# Side-chain changes in a minibinder for a ribosomal subunit interface protein

The target is the ribosomal subunit interface protein from Candidatus Peregrinibacteria.

Target sequence: MNIQHFEKGFEYTNRDLLWMARKLGKIATYCKRVKDESSSIRIDTELRRTKKQKDTVKTTITVDLPEETLRAESRKSTVREAVDRCVEKLEPQLKRYKELRTSRKPSRSARAPRQRRPQ

Starting binder sequence: QKFSYASIAQFEALMELASKIDWDLYDKVDFDDYSDPENVKKIEELDKKIDEFGRLWRKIYREYLEAQKKLQQ

Co-folded model of the target and the binder:
Amino acid sequence: MNIQHFEKGFEYTNRDLLWMARKLGKIATYCKRVKDESSSIRIDTELRRTKKQKDTVKTTITVDLPEETLRAESRKSTVREAVDRCVEKLEPQLKRYKELRTSRKPSRSARAPRQRRPQ
Amino acid sequence: QKFSYASIAQFEALMELASKIDWDLYDKVDFDDYSDPENVKKIEELDKKIDEFGRLWRKIYREYLEAQKKLQQ
Repeated sequence: MNIQHFEKGFEYTNRDLLWMARKLGKIATYCKRVKDESSSIRIDTELRRTKKQKDTVKTTITVDLPEETLRAESRKSTVREAVDRCVEKLEPQLKRYKELRTSRKPSRSARAPRQRRPQ
Repeated sequence: QKFSYASIAQFEALMELASKIDWDLYDKVDFDDYSDPENVKKIEELDKKIDEFGRLWRKIYREYLEAQKKLQQ
């Protein structure tokens, strides 16, 4: 498992880093394929300034898994809230990814005879 | 393609430090209340471990940046 992060106009506190790690750990425990050497997590956080409204933080979490890429983004007043929302959005995607893997049948085998090309 | 700065071993080290946080205390403490000396003591105890975690995270990031420079040579 590899972790990358990129911040624009924003700096994490140590409390922010710990909170992110707690949530990433939850994901990795729930879906063990996240820990694979080929898997990665990218966290992008950007401070979004506006003319008339309070600043917000946009966080995007991208989880690259074997055969699939999962993604969620959220804009909140704090990075803690943005990360929480991203993880909430990733949970059903991770559940689906796990279900497809544990119940996956040889659909490729079932299609091979039907896809034979006349040559 | 981006290279990762954290291997599985580095992530497990971070998770080991995170697991030593008293999460029940963390969830109950008011990190904004400095008027109660007992609460301040609890904040300080938590922040010591949180800062140890932050130092490891930032060390891993510095090592990643160093490794990226070597790959560009």

All structures and binding effects described here are predicted by computer, and none has been measured at the bench.

## Phe53Ile

This mutant is a far poorer predicted binder than its parent, the starting design. Phe53, in the binder's third helix, rests against Leu17, Leu18 and Ala21 on a target helix. Isoleucine reaches only Leu18, and nearby binder Trp57 loses its contacts with target His5 and Met20. Both side chains are hydrophobic, so the likely problem is size and shape: a short, branched group cannot cover what the ring covers. Phe53 stays.

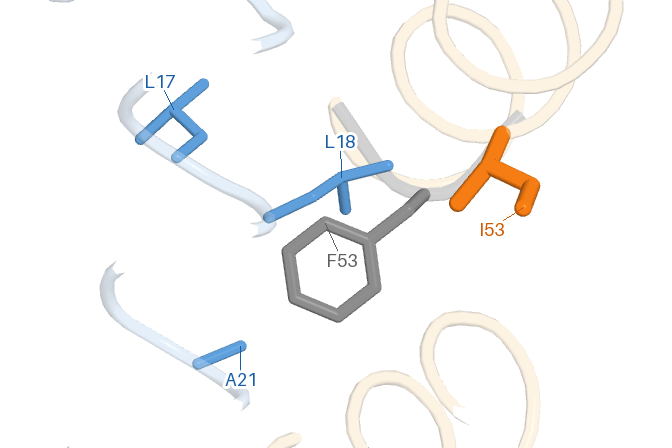
Phe53Ile, with the old side chain in gray, the new one in orange, and target Leu17, Leu18 and Ala21 in blue. Only one of the repeated predictions is pictured each time, with dashes for its possible hydrogen bonds; the text goes by what most predictions agree on, which may be fewer bonds.

## Arg58Ile

The change is expected to reduce affinity sharply. From the third helix, binder Arg58 hydrogen bonds to target Asn14 and the backbone of Tyr12, while also lying against Leu17. An isoleucine side chain cannot form hydrogen bonds, and this one finds no lasting contact. Binder Trp57 also loses part of its grip. Arginine's long reach and polar tip appear to suit this spot, and it is retained.

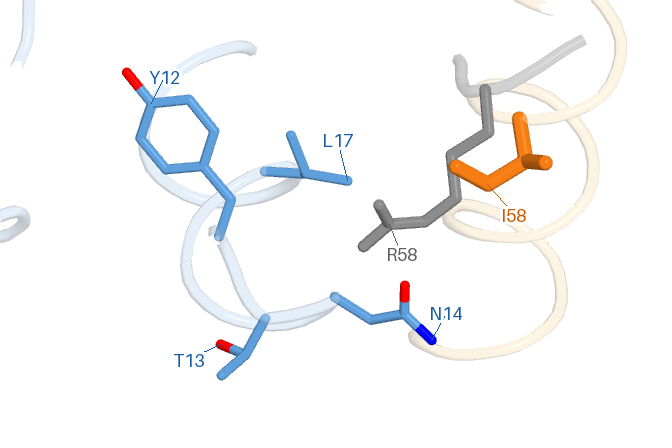
Arg58Ile beside target Tyr12, Thr13, Asn14 and Leu17.

## Tyr26Gln

Glutamine here is predicted to diminish binding. Tyr26, in the binder's second helix, leans on target Trp19, whereas glutamine only grazes Trp19 and Leu18. The binder also shifts on the target, gaining some contacts but losing others, including that of its Phe11 with target Leu24. The cost may come from putting a polar amide beside hydrophobic residues, or from the shift itself. The parent keeps Tyr26.

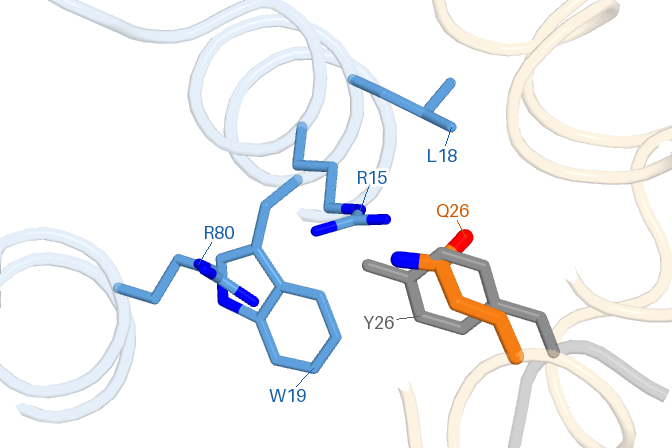
Tyr26Gln with target Arg15, Leu18, Trp19 and Arg80.

## Ile50Leu

The result is a large predicted loss. Ile50, in the binder's third helix, nestles against target Asn14, Arg15 and Leu18. The leucine mutant cannot be placed reliably on the target, so there are no new contacts to compare. The two residues are isomers, which suggests that the position of the branch matters. The change is dropped.

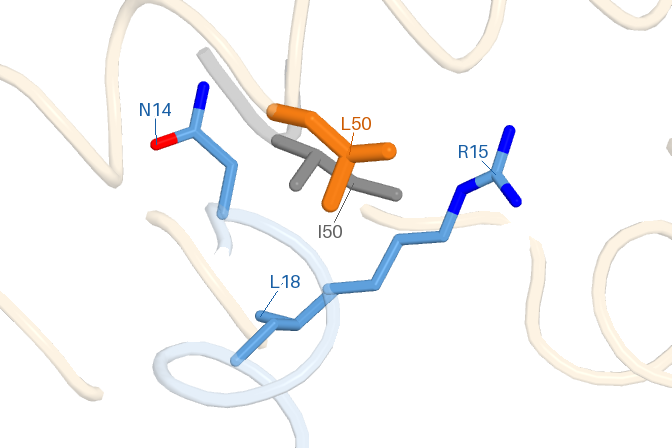
Ile50Leu next to target Asn14, Arg15 and Leu18.

## Ala6Ile

This change is predicted to boost binding. Ala6, in the binder's strand, only brushes target Met1, Asn2 and Ile3. Isoleucine packs against Ile3 and forms a backbone hydrogen bond with it. Further along, binder Lys2 gains a backbone hydrogen bond to target Glu7, and binder Gln1 and Phe3 pick up target Lys8 and Gln4, respectively.

Beta-branched residues favor extended backbones, so isoleucine probably helps the two strands pair as well as adding hydrophobic surface. The gain comes despite lost contacts, including the salt bridge from binder Glu12 to target Lys35. This mutant becomes the parent.

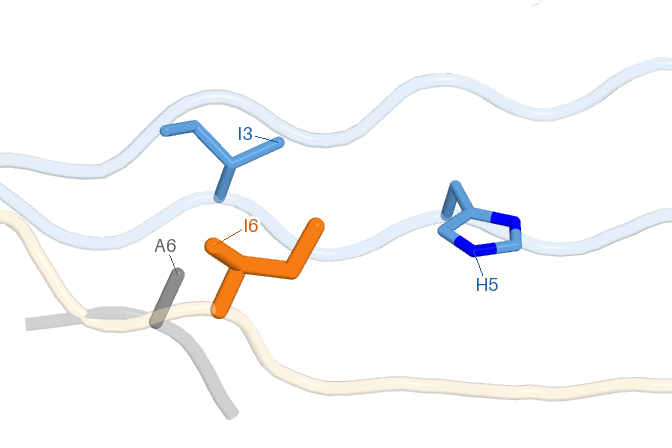
Ala6Ile alongside target Ile3 and His5.

## Asp47Leu

Predicted binding is essentially unchanged. Asp47, in the binder's third helix, forms a salt bridge with target Arg15, and leucine puts no stable contact in its place. Salt bridges often contribute little overall because both charges must give up water to pair, which may be the case here. Asp47 remains in the parent.

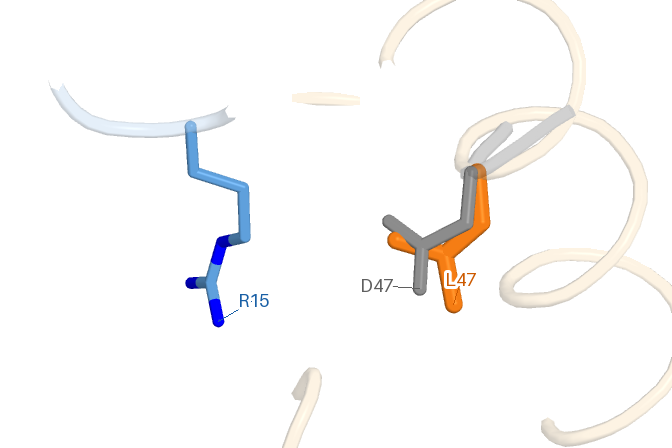
Asp47Leu and target Arg15.

## Tyr34Gln

The mutant is expected to bind about as well as the parent. Tyr34 lies in a binder loop and only skims target Arg15, while glutamine has no persistent partner on the target. There seems to be little interaction to lose, and the change is not carried forward.

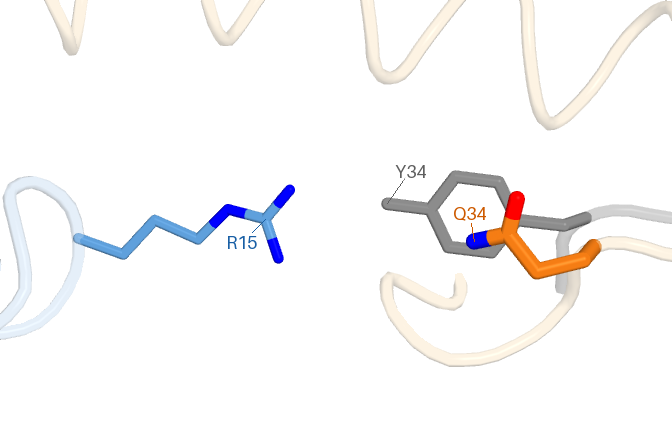
Tyr34Gln shown with target Arg15.

## Gln1Ala

No appreciable change in affinity is predicted. Gln1, at the binder's N-terminus, touches target Phe6 and Lys8, and alanine keeps only Phe6. Binder Ser4 and Trp57 also lose contacts with target His5. These interactions appear dispensable in this parent, which stays as it is.

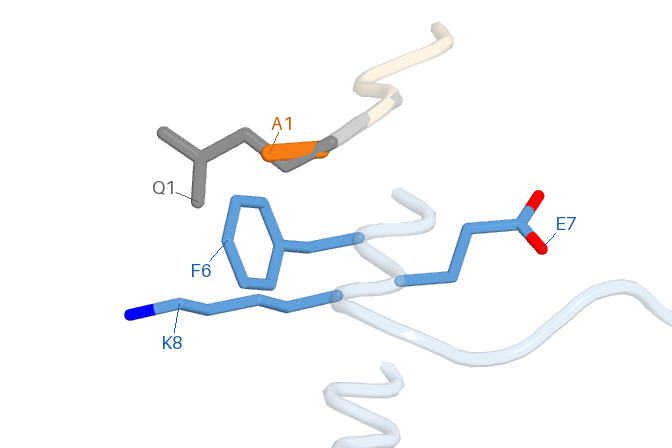
Gln1Ala near target Phe6, Glu7 and Lys8.

## Ile50Leu in the Ala6Ile background

On this parent, leucine gives a poorer predicted binder. The complex now has a defined arrangement, with Leu50 meeting the same target residues as isoleucine: Asn14, Arg15 and Leu18. However, neighboring binder Asp51 loses its hydrogen bond to Asn14.

Leucine's different branching may disturb the local fit even though its partners are the same. The better-paired strand could explain why the binder stays in place this time. Ile50 is kept.

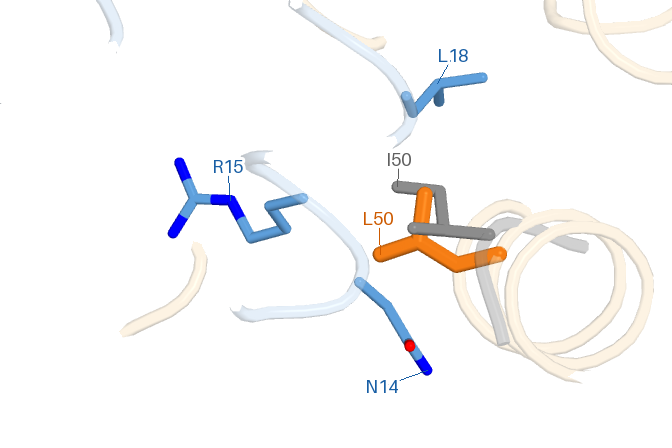
Ile50Leu among target Asn14, Arg15 and Leu18.

## Phe3Asn

This change is predicted to be neutral. Phe3, in the binder's strand, lies against target Gln4 and Phe6, while asparagine makes only glancing contact with His5, Phe6 and Arg42. That the ring can go suggests this stretch relies more on backbone pairing than on this side chain. The parent retains Phe3.

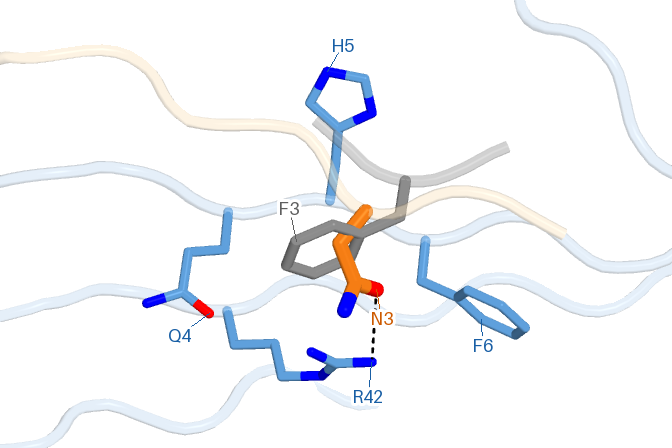
Phe3Asn with target Gln4, His5, Phe6 and Arg42.

## Tyr5Asn

Expected affinity stays about level. Tyrosine and asparagine at this position of the binder's strand both contact target Asn2, so the large ring seems to offer little that a small polar group cannot. The change is not adopted.

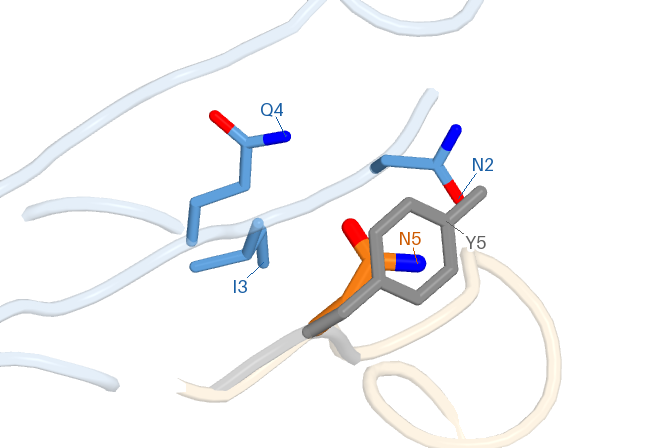
Tyr5Asn beside target Asn2, Ile3 and Gln4.

## Ile8Leu

Leucine is expected to enhance affinity. Position 8 is in the binder's first helix, and either residue packs against target Met1 and shares a backbone hydrogen bond with it. Elsewhere, target His5 loses its contact with binder Ser4 and its hydrogen bond to binder Trp57, so the contacts do not explain the gain. One possibility is that leucine, which favors helices more than isoleucine does, steadies the local backbone. Leu8 joins Ile6 in the parent.

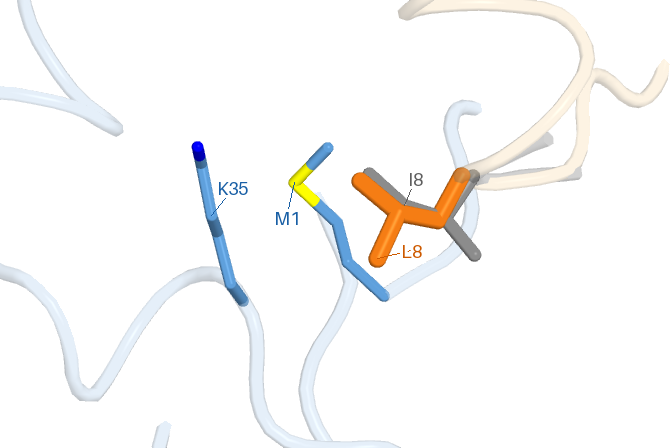
Ile8Leu with target Met1 and Lys35.

## Phe53Gln

Binding is predicted to diminish greatly. Of the three target residues under the Phe53 ring, Leu17, Leu18 and Ala21, glutamine holds only Leu18. The binder's N-terminal end also loses contacts, including the backbone hydrogen bond from Lys2 to target Glu7. A polar and an aliphatic replacement give up the same two partners, pointing to a need for a broad hydrophobic face. Phe53 stays in place.

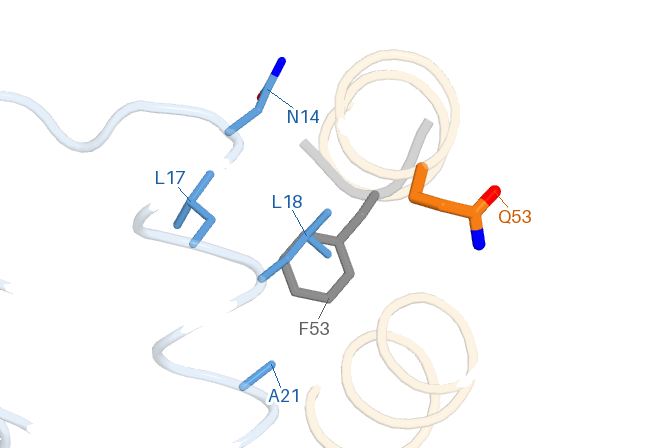
Phe53Gln facing target Asn14, Leu17, Leu18 and Ala21.

## Tyr26Val

The valine mutant is a comparable predicted binder to the parent. It gives up tyrosine's packing against target Trp19 and makes no regular contact of its own, so that packing looks optional here. The earlier loss with glutamine may therefore reflect polarity or the shifted pose more than the missing ring. The parents differ, though, and this one may simply be more tolerant. Tyr26 is retained.

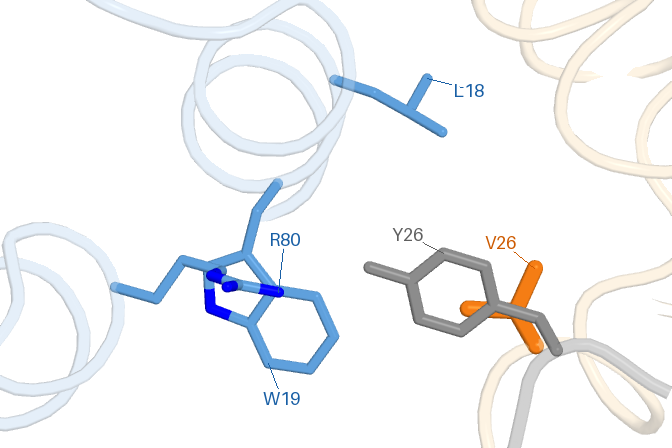
Tyr26Val near target Leu18, Trp19 and Arg80.

## Ser4Gly

Glycine brings a predicted gain. At this position in the binder's strand, both residues form a backbone hydrogen bond with target His5. With the serine side chain gone, binder Ile6 and Tyr61 both pack against His5, although binder Lys2 loses its packing against target Glu7. Glycine is usually unfavorable in a strand, but here it may leave room for other residues to close around the histidine. Gly4 is carried forward.

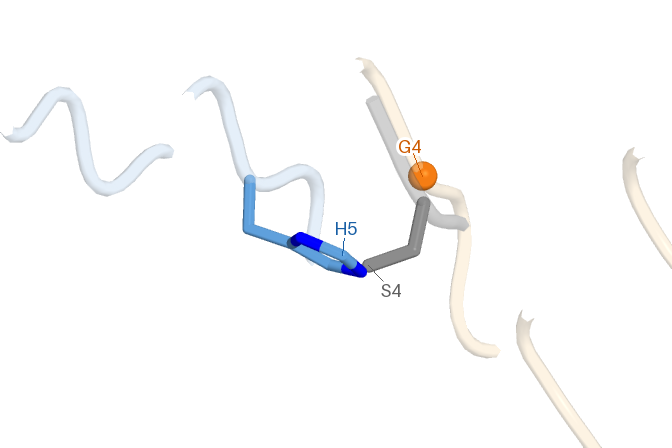
Ser4Gly opposite target His5.

## Ile6Leu

The change leaves predicted affinity much the same. Leucine preserves the backbone hydrogen bond to target Ile3, and its side chain rests on Ile3 where isoleucine, in this parent, rests on His5. A salt bridge also appears between binder Asp27 and target Arg22. Either bulky aliphatic residue seems to serve, so beta branching is not essential in this background. The parent keeps Ile6.

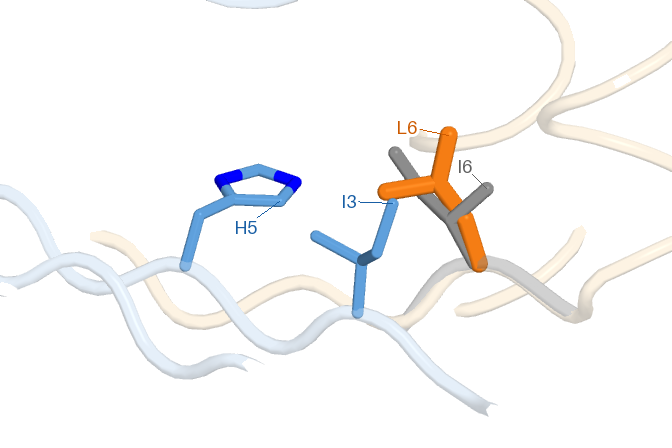
Ile6Leu alongside target Ile3 and His5.

## The resulting design

The best design in the series combines Ser4Gly, Ala6Ile and Ile8Leu. It is a far better predicted binder than the starting design, and its interface is modelled with confidence.

Final binder sequence: QKFGYISLAQFEALMELASKIDWDLYDKVDFDDYSDPENVKKIEELDKKIDEFGRLWRKIYREYLEAQKKLQQ

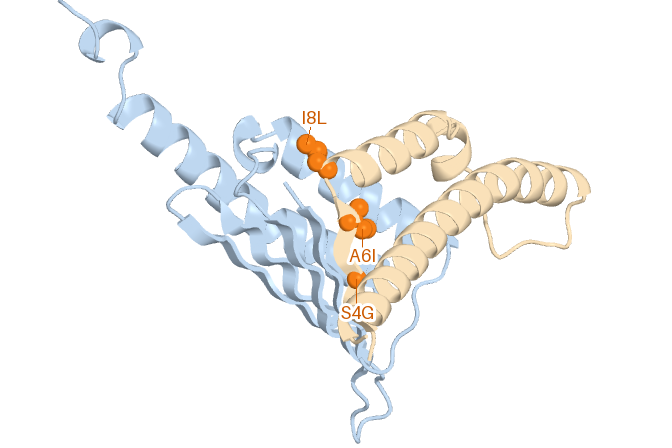
The whole final complex, with the target in pale blue, the binder in pale orange, and side chains that differ from the start as orange spheres.

## What this target wants from a binder

The predictions favor a binder that covers the target helix around Leu17, Leu18 and Ala21 while pairing with the target's N-terminal strand. Against the helix, the most sensitive binder positions tested are 50, 53 and 58. They favor isoleucine at 50, the broad ring of phenylalanine at 53, and arginine at 58 to hydrogen bond with target Asn14 and the Tyr12 backbone. Binder Phe11, Trp23 and Trp57 also lie on this helix, but no mutant tests them directly.

Along the strand, the models favor backbone hydrogen bonds from binder positions 2, 4, 6 and 8 to target Glu7, His5, Ile3 and Met1. The preferred residues are glycine at 4, isoleucine or leucine at 6, and leucine at 8. Binder positions 1, 3, 5, 34 and 47 each tolerate the one replacement tried, even where it removes a ring or a salt bridge.

The predictions argue against trading the ring at 53 for a smaller or polar side chain, removing the hydrogen bonding at 58, or treating leucine as equivalent to isoleucine at 50. More tentatively, they favor keeping position 26 hydrophobic.